A helical minibinder for a DUF2513 domain-containing protein

The surface that the binder covers is made of short stretches of strand and an adjoining loop, where aliphatic side chains lie among polar and charged ones. It belongs to the target, a DUF2513 domain-containing protein from Serratia fonticola, and the sequence used may represent a single domain.

Target sequence: MQRNWDLIRDILLKTESLQNNEDLKASDLVGYNADEVRSHFALLGKAGYVELIDVSVLAGKSYILTGLTWAGHDFLDKIKDDTIWRKTVSLVKSKGVELSFDTIKVAVGVVVKNIFE

The starting design is a helical minibinder of 69 residues: MSERIVSFFLMVLSNHMSPEDYKVAEPVLLEMVRKGATLQEVKEFVDVLLDNPTEESARAFYKKFLKRR

Predicted starting complex, target first:
């Protein structure tokens, strides 16, 4: 399944907004395919950006997100602003490079620097 | 076991079972948790009910759960 970077951003934003006793379930990402959301929960957990609990059963894989890691907060802070995010995605695509956590981090630095030129 | 995990599995069962069968399954799960069920034991309970979502299945599982202790 291809990475959906708008979904990744939405997951990180919703996870940041969780209160102490709250969690995030795939069904909380309204407007996205549930299997896609579950795959992205797993991706973000493996990447070290979210804390999750594996509640998978034989009938299907499932996860509950409980919070952002330190790295997840740092990444989200870079892409949280809509204008910076759109310019960042545009910059990466204009170079013919695939979006990744690493290419986005580099491109964000360029976009922010260009704002302060 | 945290309440958020228990709530998740109760939601799964309520969406999969008739209200009549769920009325039995819910207190069985809560009692298993109170008696110290592990996450794996709770997952096994849920899997049994996803396969055969009846009060009889819930009660049968609970009897087996008690025997293991």
């Amino acid at each position: 399944m291809q990475r959906n970077w708008d979904l990744i951003r939405d997951i990180l934003l919703k996870t940041e907004s969780l209160q102490n006793n709250e969690d995030l379930k795939a069904s909380d990402l309204v407007g996205y395919n549930a299997d896609e959301v579950r795959s992205h929960f797993a991706l973000l957990g493996k990447a070290g950006y979210v804390e999750l609990i594996d509640v998978s059963v034989l009938a299907g894989k499932s996860y509950i997100l409980t919070g952002l890691t330190w790295a997840g907060h740092d990444f989200l802070d870079k892409i949280k602003d809509d204008t910076i995010w759109r310019k960042t995605v545009s910059l990466v695509k204009s170079k013919g490079v695939e979006l990744s956590f690493d290419t986005i981090k580099v491109a964000v630095g360029v976009v922010v620097k260009n704002i302060f030129e | 076991m945290s309440e958020r995990i228990v709530s998740f599995f109760l939601m799964v069962l309520s969406n999969h079972m008739s209200p009549e069968d769920y009325k039995v399954a819910e207190p069985v799960l809560l009692e298993m948790v109170r008696k110290g069920a592990t996450l794996q034991e709770v997952k096994e309970f849920v899997d049994v009910l996803l396969d055969n979502p009846t009060e009889e299945s819930a009660r049968a599982f609970y009897k087996k759960f008690l025997k293991r202790r």

All structures and binding effects described here come from computation, and none has been measured in a laboratory. Each step makes one or two substitutions in the running best and is compared with it. Substitutions are carried forward only when the variant comes out ahead.

The first step, D47Q, replaces an aspartate in the binder's third helix. Its contacts are unknown because the starting design cannot be placed reliably on the target. The substitution is predicted to impair binding. The variant's placement is also uncertain, so no contact explains the result.

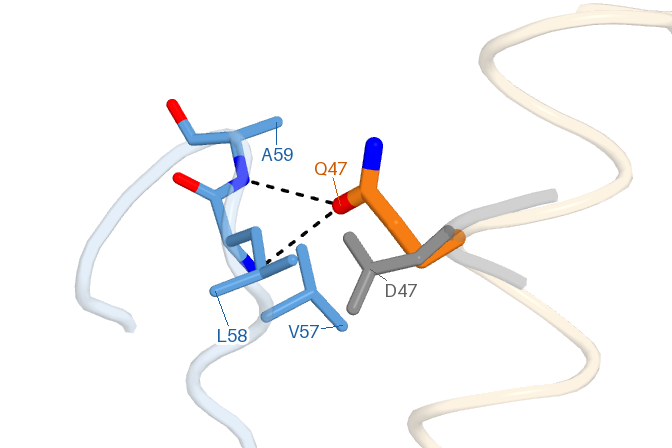
D47Q near target Val57, Leu58 and Ala59, with the old side chain in gray, the new one in orange and target residues in blue. These views use one predicted model apiece and draw its polar contacts as dashes; some don't hold up in repeat predictions, and the text doesn't count them.

K43R changes Lys43 in the same binder helix, again with no known contacts to start from. This variant comes out behind in the prediction. Arginine keeps the positive charge on a larger group, but the complex remains too poorly defined to suggest a cause.

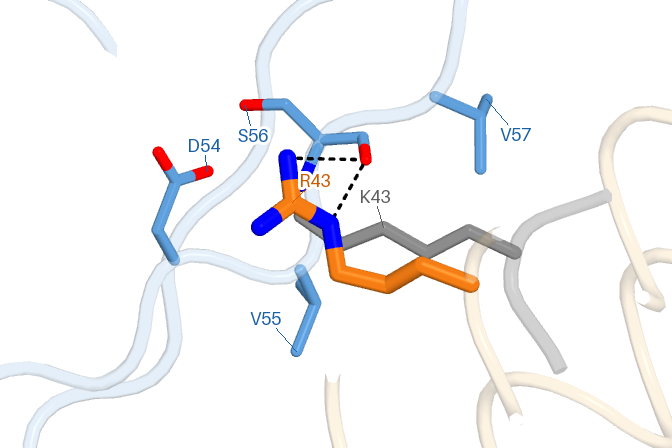
K43R beside target Asp54, Val55, Ser56 and Val57.

The third step combines I5V in the first helix with D47N, neither original residue having an assignable partner. The pair is predicted to improve binding and gives the new running best. The binder now takes a defined position, with its Val5 against target Ile53. Its Asn47 rests on target Val57 and Leu58 and hydrogen-bonds to the Leu58 backbone. A neutral amide plausibly suits this hydrophobic loop better than a carboxylate, although the gain cannot be assigned to either substitution alone.

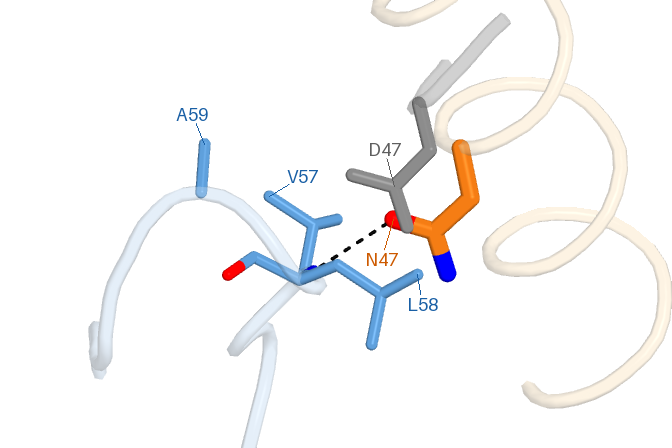
D47N with target Val57, Leu58 and Ala59.

S7E alters a first-helix serine that has no persistent contact with the target. It is predicted to be harmless, without offering a gain. The glutamate finds no lasting partner either, which probably explains why the added charge matters little.

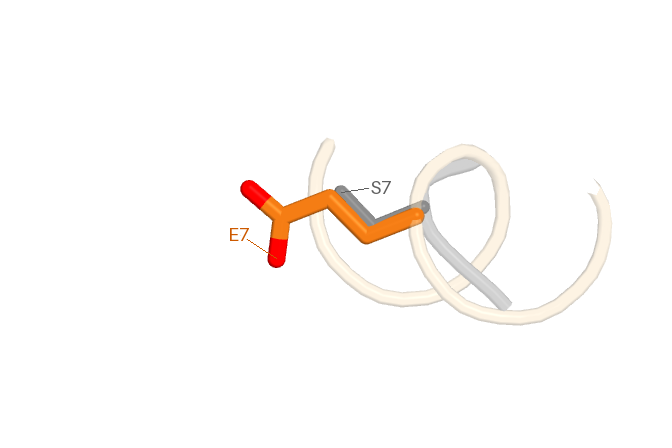
S7E, with no target residue near enough to be drawn.

N47M exchanges the asparagine that lies on target Val57 and Leu58 and bonds to the latter's backbone. The variant is expected to be a much weaker binder, and it no longer docks reliably. Methionine is hydrophobic like those target residues, but it is longer and lacks the amide, suggesting that nonpolar contact alone is insufficient here.

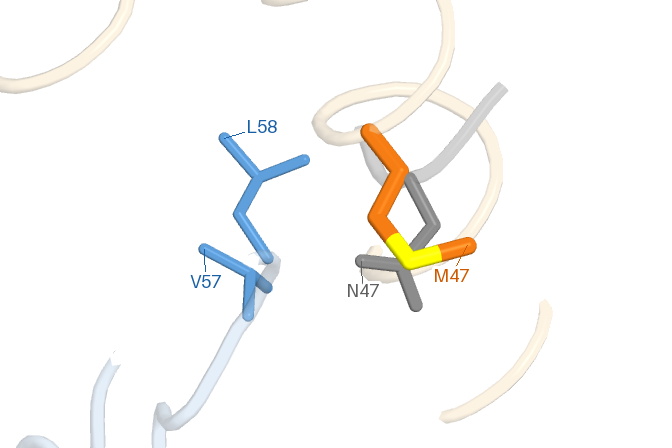
N47M next to target Val57 and Leu58.

F9I and V46L are made together, at binder residues that contact target Val55 and Val57, respectively. The design is predicted to bind far worse and loses its defined position. Removing the flat ring or crowding the loop with leucine could spoil a close fit, but the two effects are not separated.

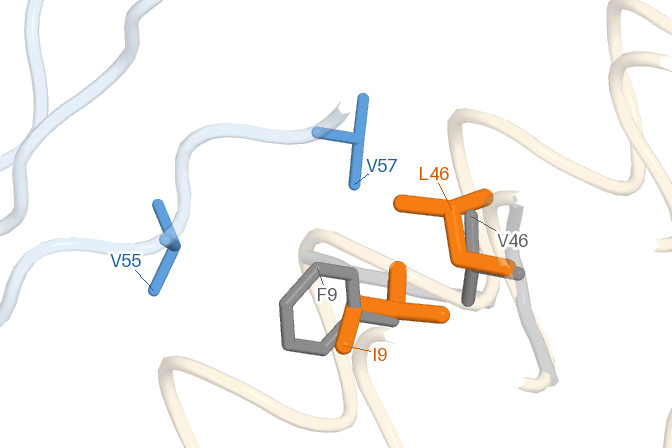
F9I and V46L laid onto the earlier design's pose, with target Val55 and Val57.

N47V returns to binder Asn47 and its hydrogen bond to the target Leu58 backbone. This substitution is predicted to be very harmful, and no dependable complex emerges. Valine is compact, so excess length cannot account for both this result and that of methionine. Their shared lack of an amide is the likelier cause. The earlier glutamine result, obtained with Ile5 still in the binder, hints that the amide's reach matters too.

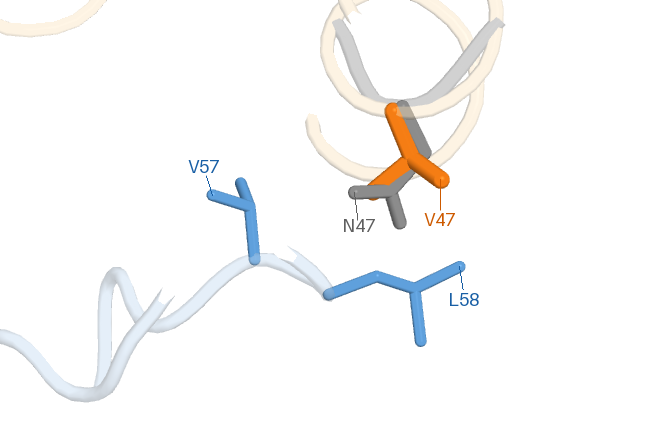
N47V superimposed on the earlier pose, beside target Val57 and Leu58.

The next step pairs F9S with K43Q. Binder Phe9 and Lys43 both touch target Val55, while the lysine also forms a salt bridge with target Asp54 and hydrogen bonds to the backbone of Asp54 and Ser56. The variant falls far behind in the prediction, with its placement unresolved. It gives up both an aromatic surface and a charged hydrogen-bond donor, and either loss could be responsible.

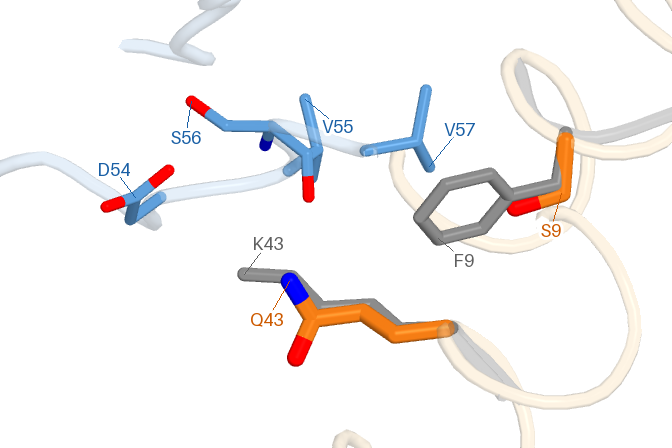
K43Q and F9S laid onto the earlier pose, with target Asp54, Val55, Ser56 and Val57.

F8Y and K43D change the same lysine along with binder Phe8, which lies against target Val55 and Ile64. Together they are predicted to impair binding severely. No reliable contacts can be read from the variant. Aspartate cannot donate lysine's hydrogen bonds and may repel target Asp54, though a cost from the tyrosine hydroxyl cannot be excluded.

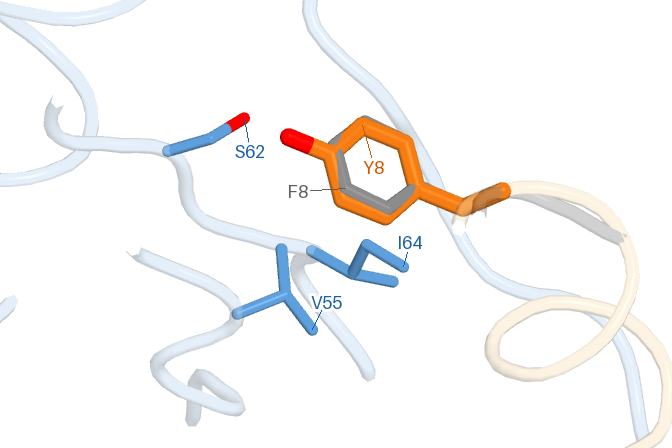
F8Y overlaid on the earlier pose, near target Val55, Ser62 and Ile64.

R4K replaces a first-helix arginine that touches target Asp23 and forms a salt bridge with it. Predicted binding is essentially unchanged. Lysine keeps the contact without the salt bridge, and binder Phe9 gains a contact with target Val57. The charge pair may therefore contribute little.

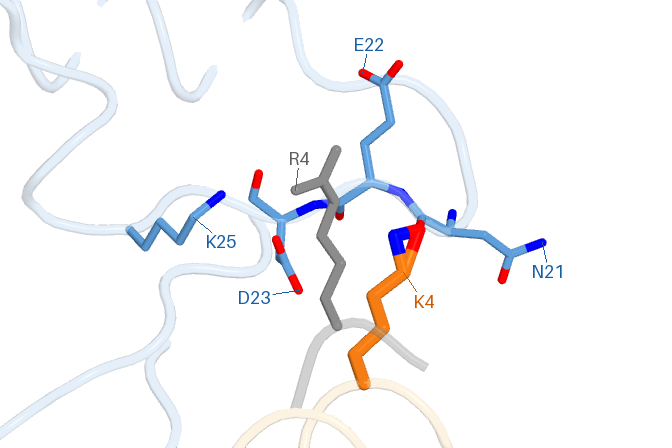
R4K among target Asn21, Glu22, Asp23 and Lys25.

V5M lengthens the binder side chain that sits against target Ile53. The variant is expected to be a weaker binder, and its position becomes uncertain. Limited room at this site would fit both this result and the earlier gain that included a change from isoleucine to valine.

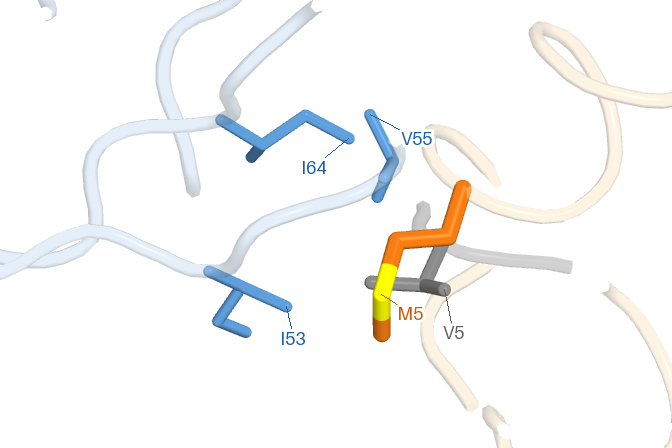
V5M with target Ile53, Val55 and Ile64.

D51E extends a third-helix aspartate that does not consistently reach the target. The substitution is predicted to be helpful and joins I5V and D47N in the running best. Binder Glu51 now meets target Leu58. Elsewhere, binder Phe8 gains contact with target Ser62, and binder Phe9 and Lys43 with target Val57. Since the charge is the same, the extra methylene probably helps by supplying reach.

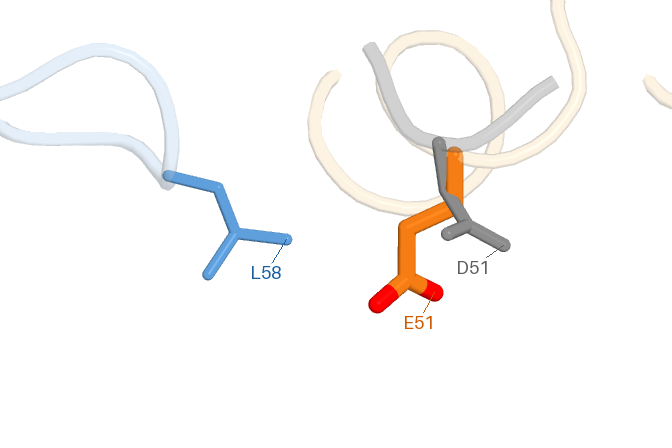
D51E beside target Leu58.

F8I removes the binder ring that now rests on target Val55 and Ser62. The variant comes out level in the prediction and is not kept. Isoleucine contacts target Ile64 instead, so one nonpolar contact may compensate for another.

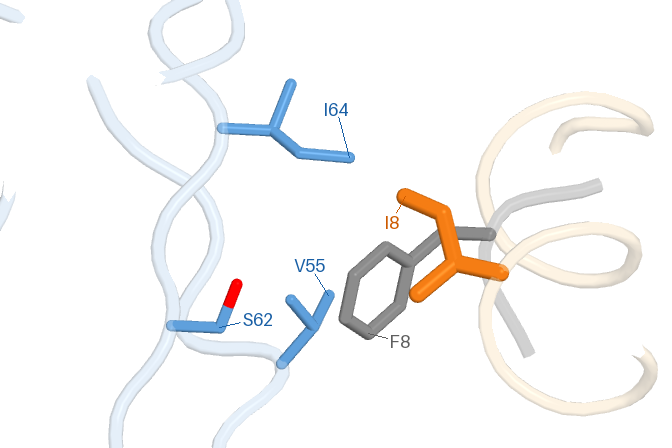
F8I near target Val55, Ser62 and Ile64.

L50M changes a third-helix leucine that spans target Val57, Leu58 and Ala59. This design is predicted to bind worse. Methionine only grazes Ala59, and binder Arg4 loses a hydrogen bond to the target Asn21 backbone. The contacts of binder Phe8 with target Ser62 and binder Phe9 with target Val57 also disappear. A branched side chain seems to seat the loop better than a flexible, unbranched one, with effects across the interface.

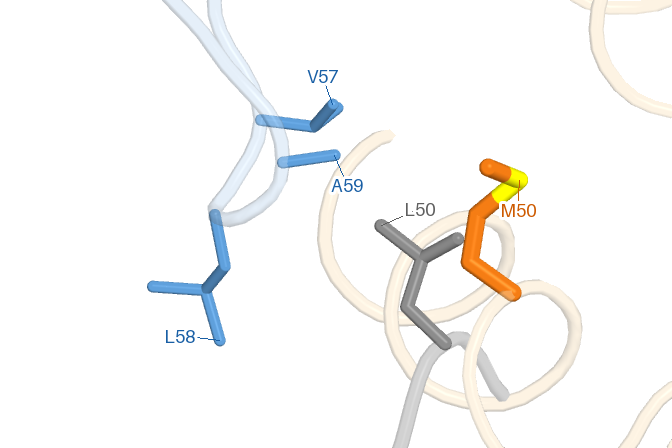
L50M facing target Val57, Leu58 and Ala59.

R4A truncates binder Arg4, which in the running best touches target Asn21, Glu22 and Asp23, bonds to the Asn21 backbone and pairs with the Asp23 charge. The variant comes out far ahead in the prediction and becomes the running best. Alanine fits against target Asp23 and Lys25. Losing polar bonds does not itself explain a gain. One possibility is that a long cation is costly to immobilize and desolvate near target Lys25, which would also explain why lysine offers no advantage over arginine.

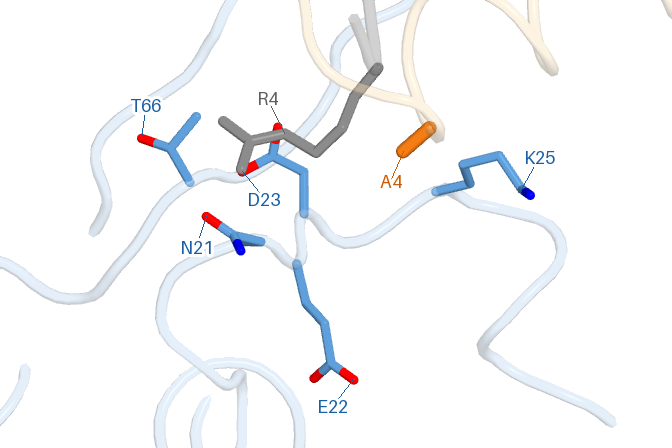
R4A with target Asn21, Glu22, Asp23, Lys25 and Thr66.

L50I revisits the binder leucine lying across target Val57, Leu58 and Ala59. The change is predicted to be harmless, but with no gain the leucine stays. Isoleucine keeps the same partners, consistent with a site that accepts either branched isomer more readily than methionine.

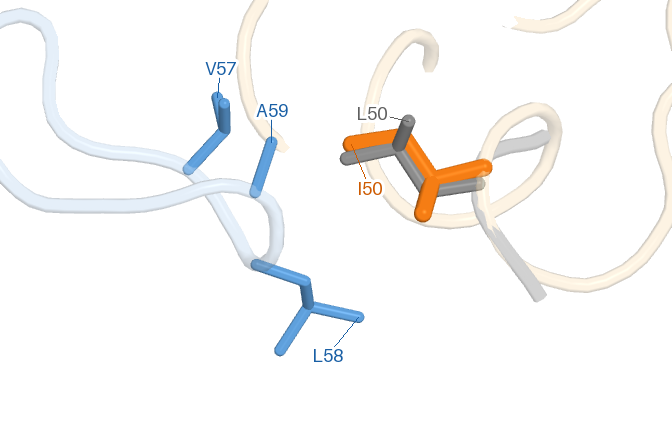
L50I against target Val57, Leu58 and Ala59.

V12I is then combined with L50I, so that binder Val12, which only brushes target Val57, changes along with the leucine on the loop. The prediction shows no real difference, and neither is retained. Binder Ile50 again preserves the loop contacts, while Ile12 remains marginal, apparently too peripheral for its added bulk to count.

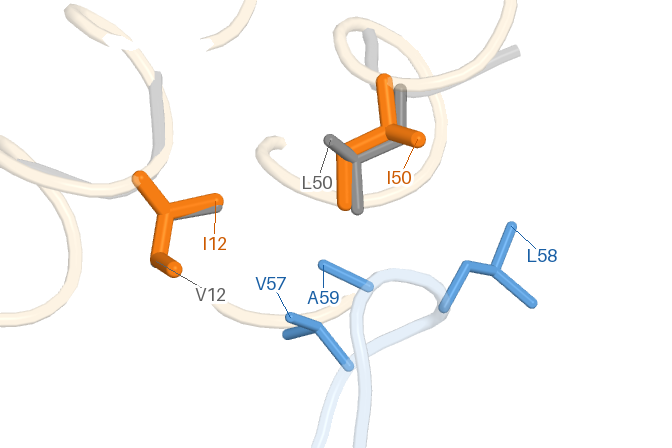
L50I and V12I with target Val57, Leu58 and Ala59.

F8H and N52G alter the binder ring on target Val55 and Ser62 and a binder loop residue with no regular target partner. The variant is expected to bind about as well as the running best, which stands. Binder His8 retains the contact with Val55, and Gly52 stays out of the interface. Together with F8I, this suggests that position 8 tolerates varied side chains.

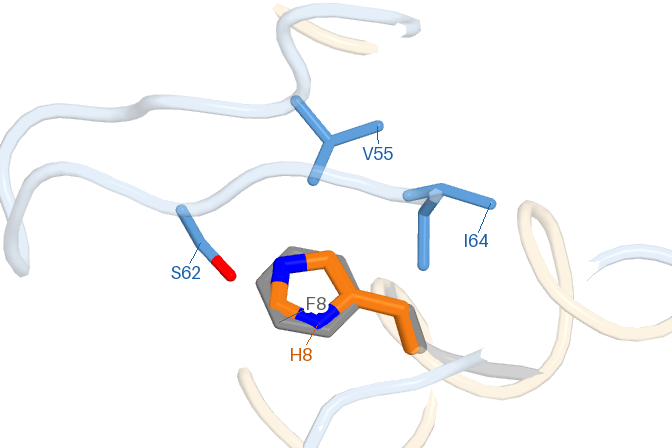
F8H beside target Val55, Ser62 and Ile64.

H16L is paired with K43F. Binder His16, in the first helix, makes glancing contact with target Ala59, whereas binder Lys43 lies along target Val55, Ser56 and Val57 and bonds to the backbone of Asp54 and Ser56. The pair is predicted to be very harmful. The binder adopts a different pose, with its Phe43 on target Asp102, Thr103 and Val106 and its Leu16 just reaching target Lys113. Loss of lysine's hydrogen bonds is a plausible cause, although neither substitution is tested alone.

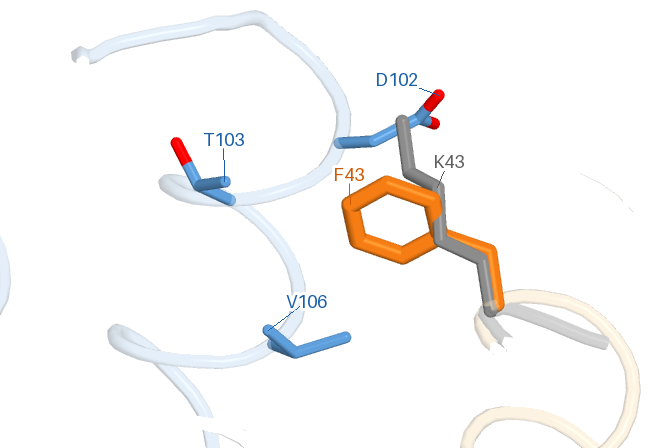
K43F with the old binder laid onto the new pose, near target Asp102, Thr103 and Val106.

The best design overall is the one produced by R4A, which also carries I5V, D47N and D51E. It is predicted to bind far better than the starting design, and its interface is modelled with confidence.

Final sequence: MSEAVVSFFLMVLSNHMSPEDYKVAEPVLLEMVRKGATLQEVKEFVNVLLENPTEESARAFYKKFLKRR

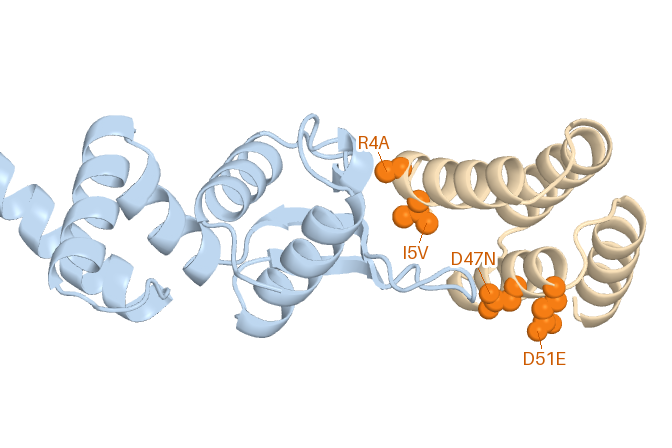
The whole final complex, with the target in pale blue, the binder in pale orange and side chains that differ from the start as orange spheres.

The predictions favor a binder that covers the target's Val55 to Ala59 loop with nonpolar side chains while hydrogen-bonding to the backbone in and beside it. On the binder's third helix, this means lysine at 43 for the backbone of target Asp54 and Ser56, and the short amide of asparagine at 47 for that of Leu58. Around them, binder Val46 meets target Val57, leucine or isoleucine at 50 spans the loop, and glutamate at 51 reaches target Leu58. On the first helix, the favored residues are small at 4 and 5, with Phe9 over target Val55 and Val57. Just before that helix, binder Ser2 hydrogen-bonds to target Asp23.

Binder positions 7, 8, 12 and 52 appear more permissive. The predictions disfavor a long cation at 4, methionine at 5 or 50, and hydrophobic replacements at 47. Every variant that replaces binder Lys43 or Phe9 also comes out behind, so both are best retained, although most of that evidence comes from paired substitutions.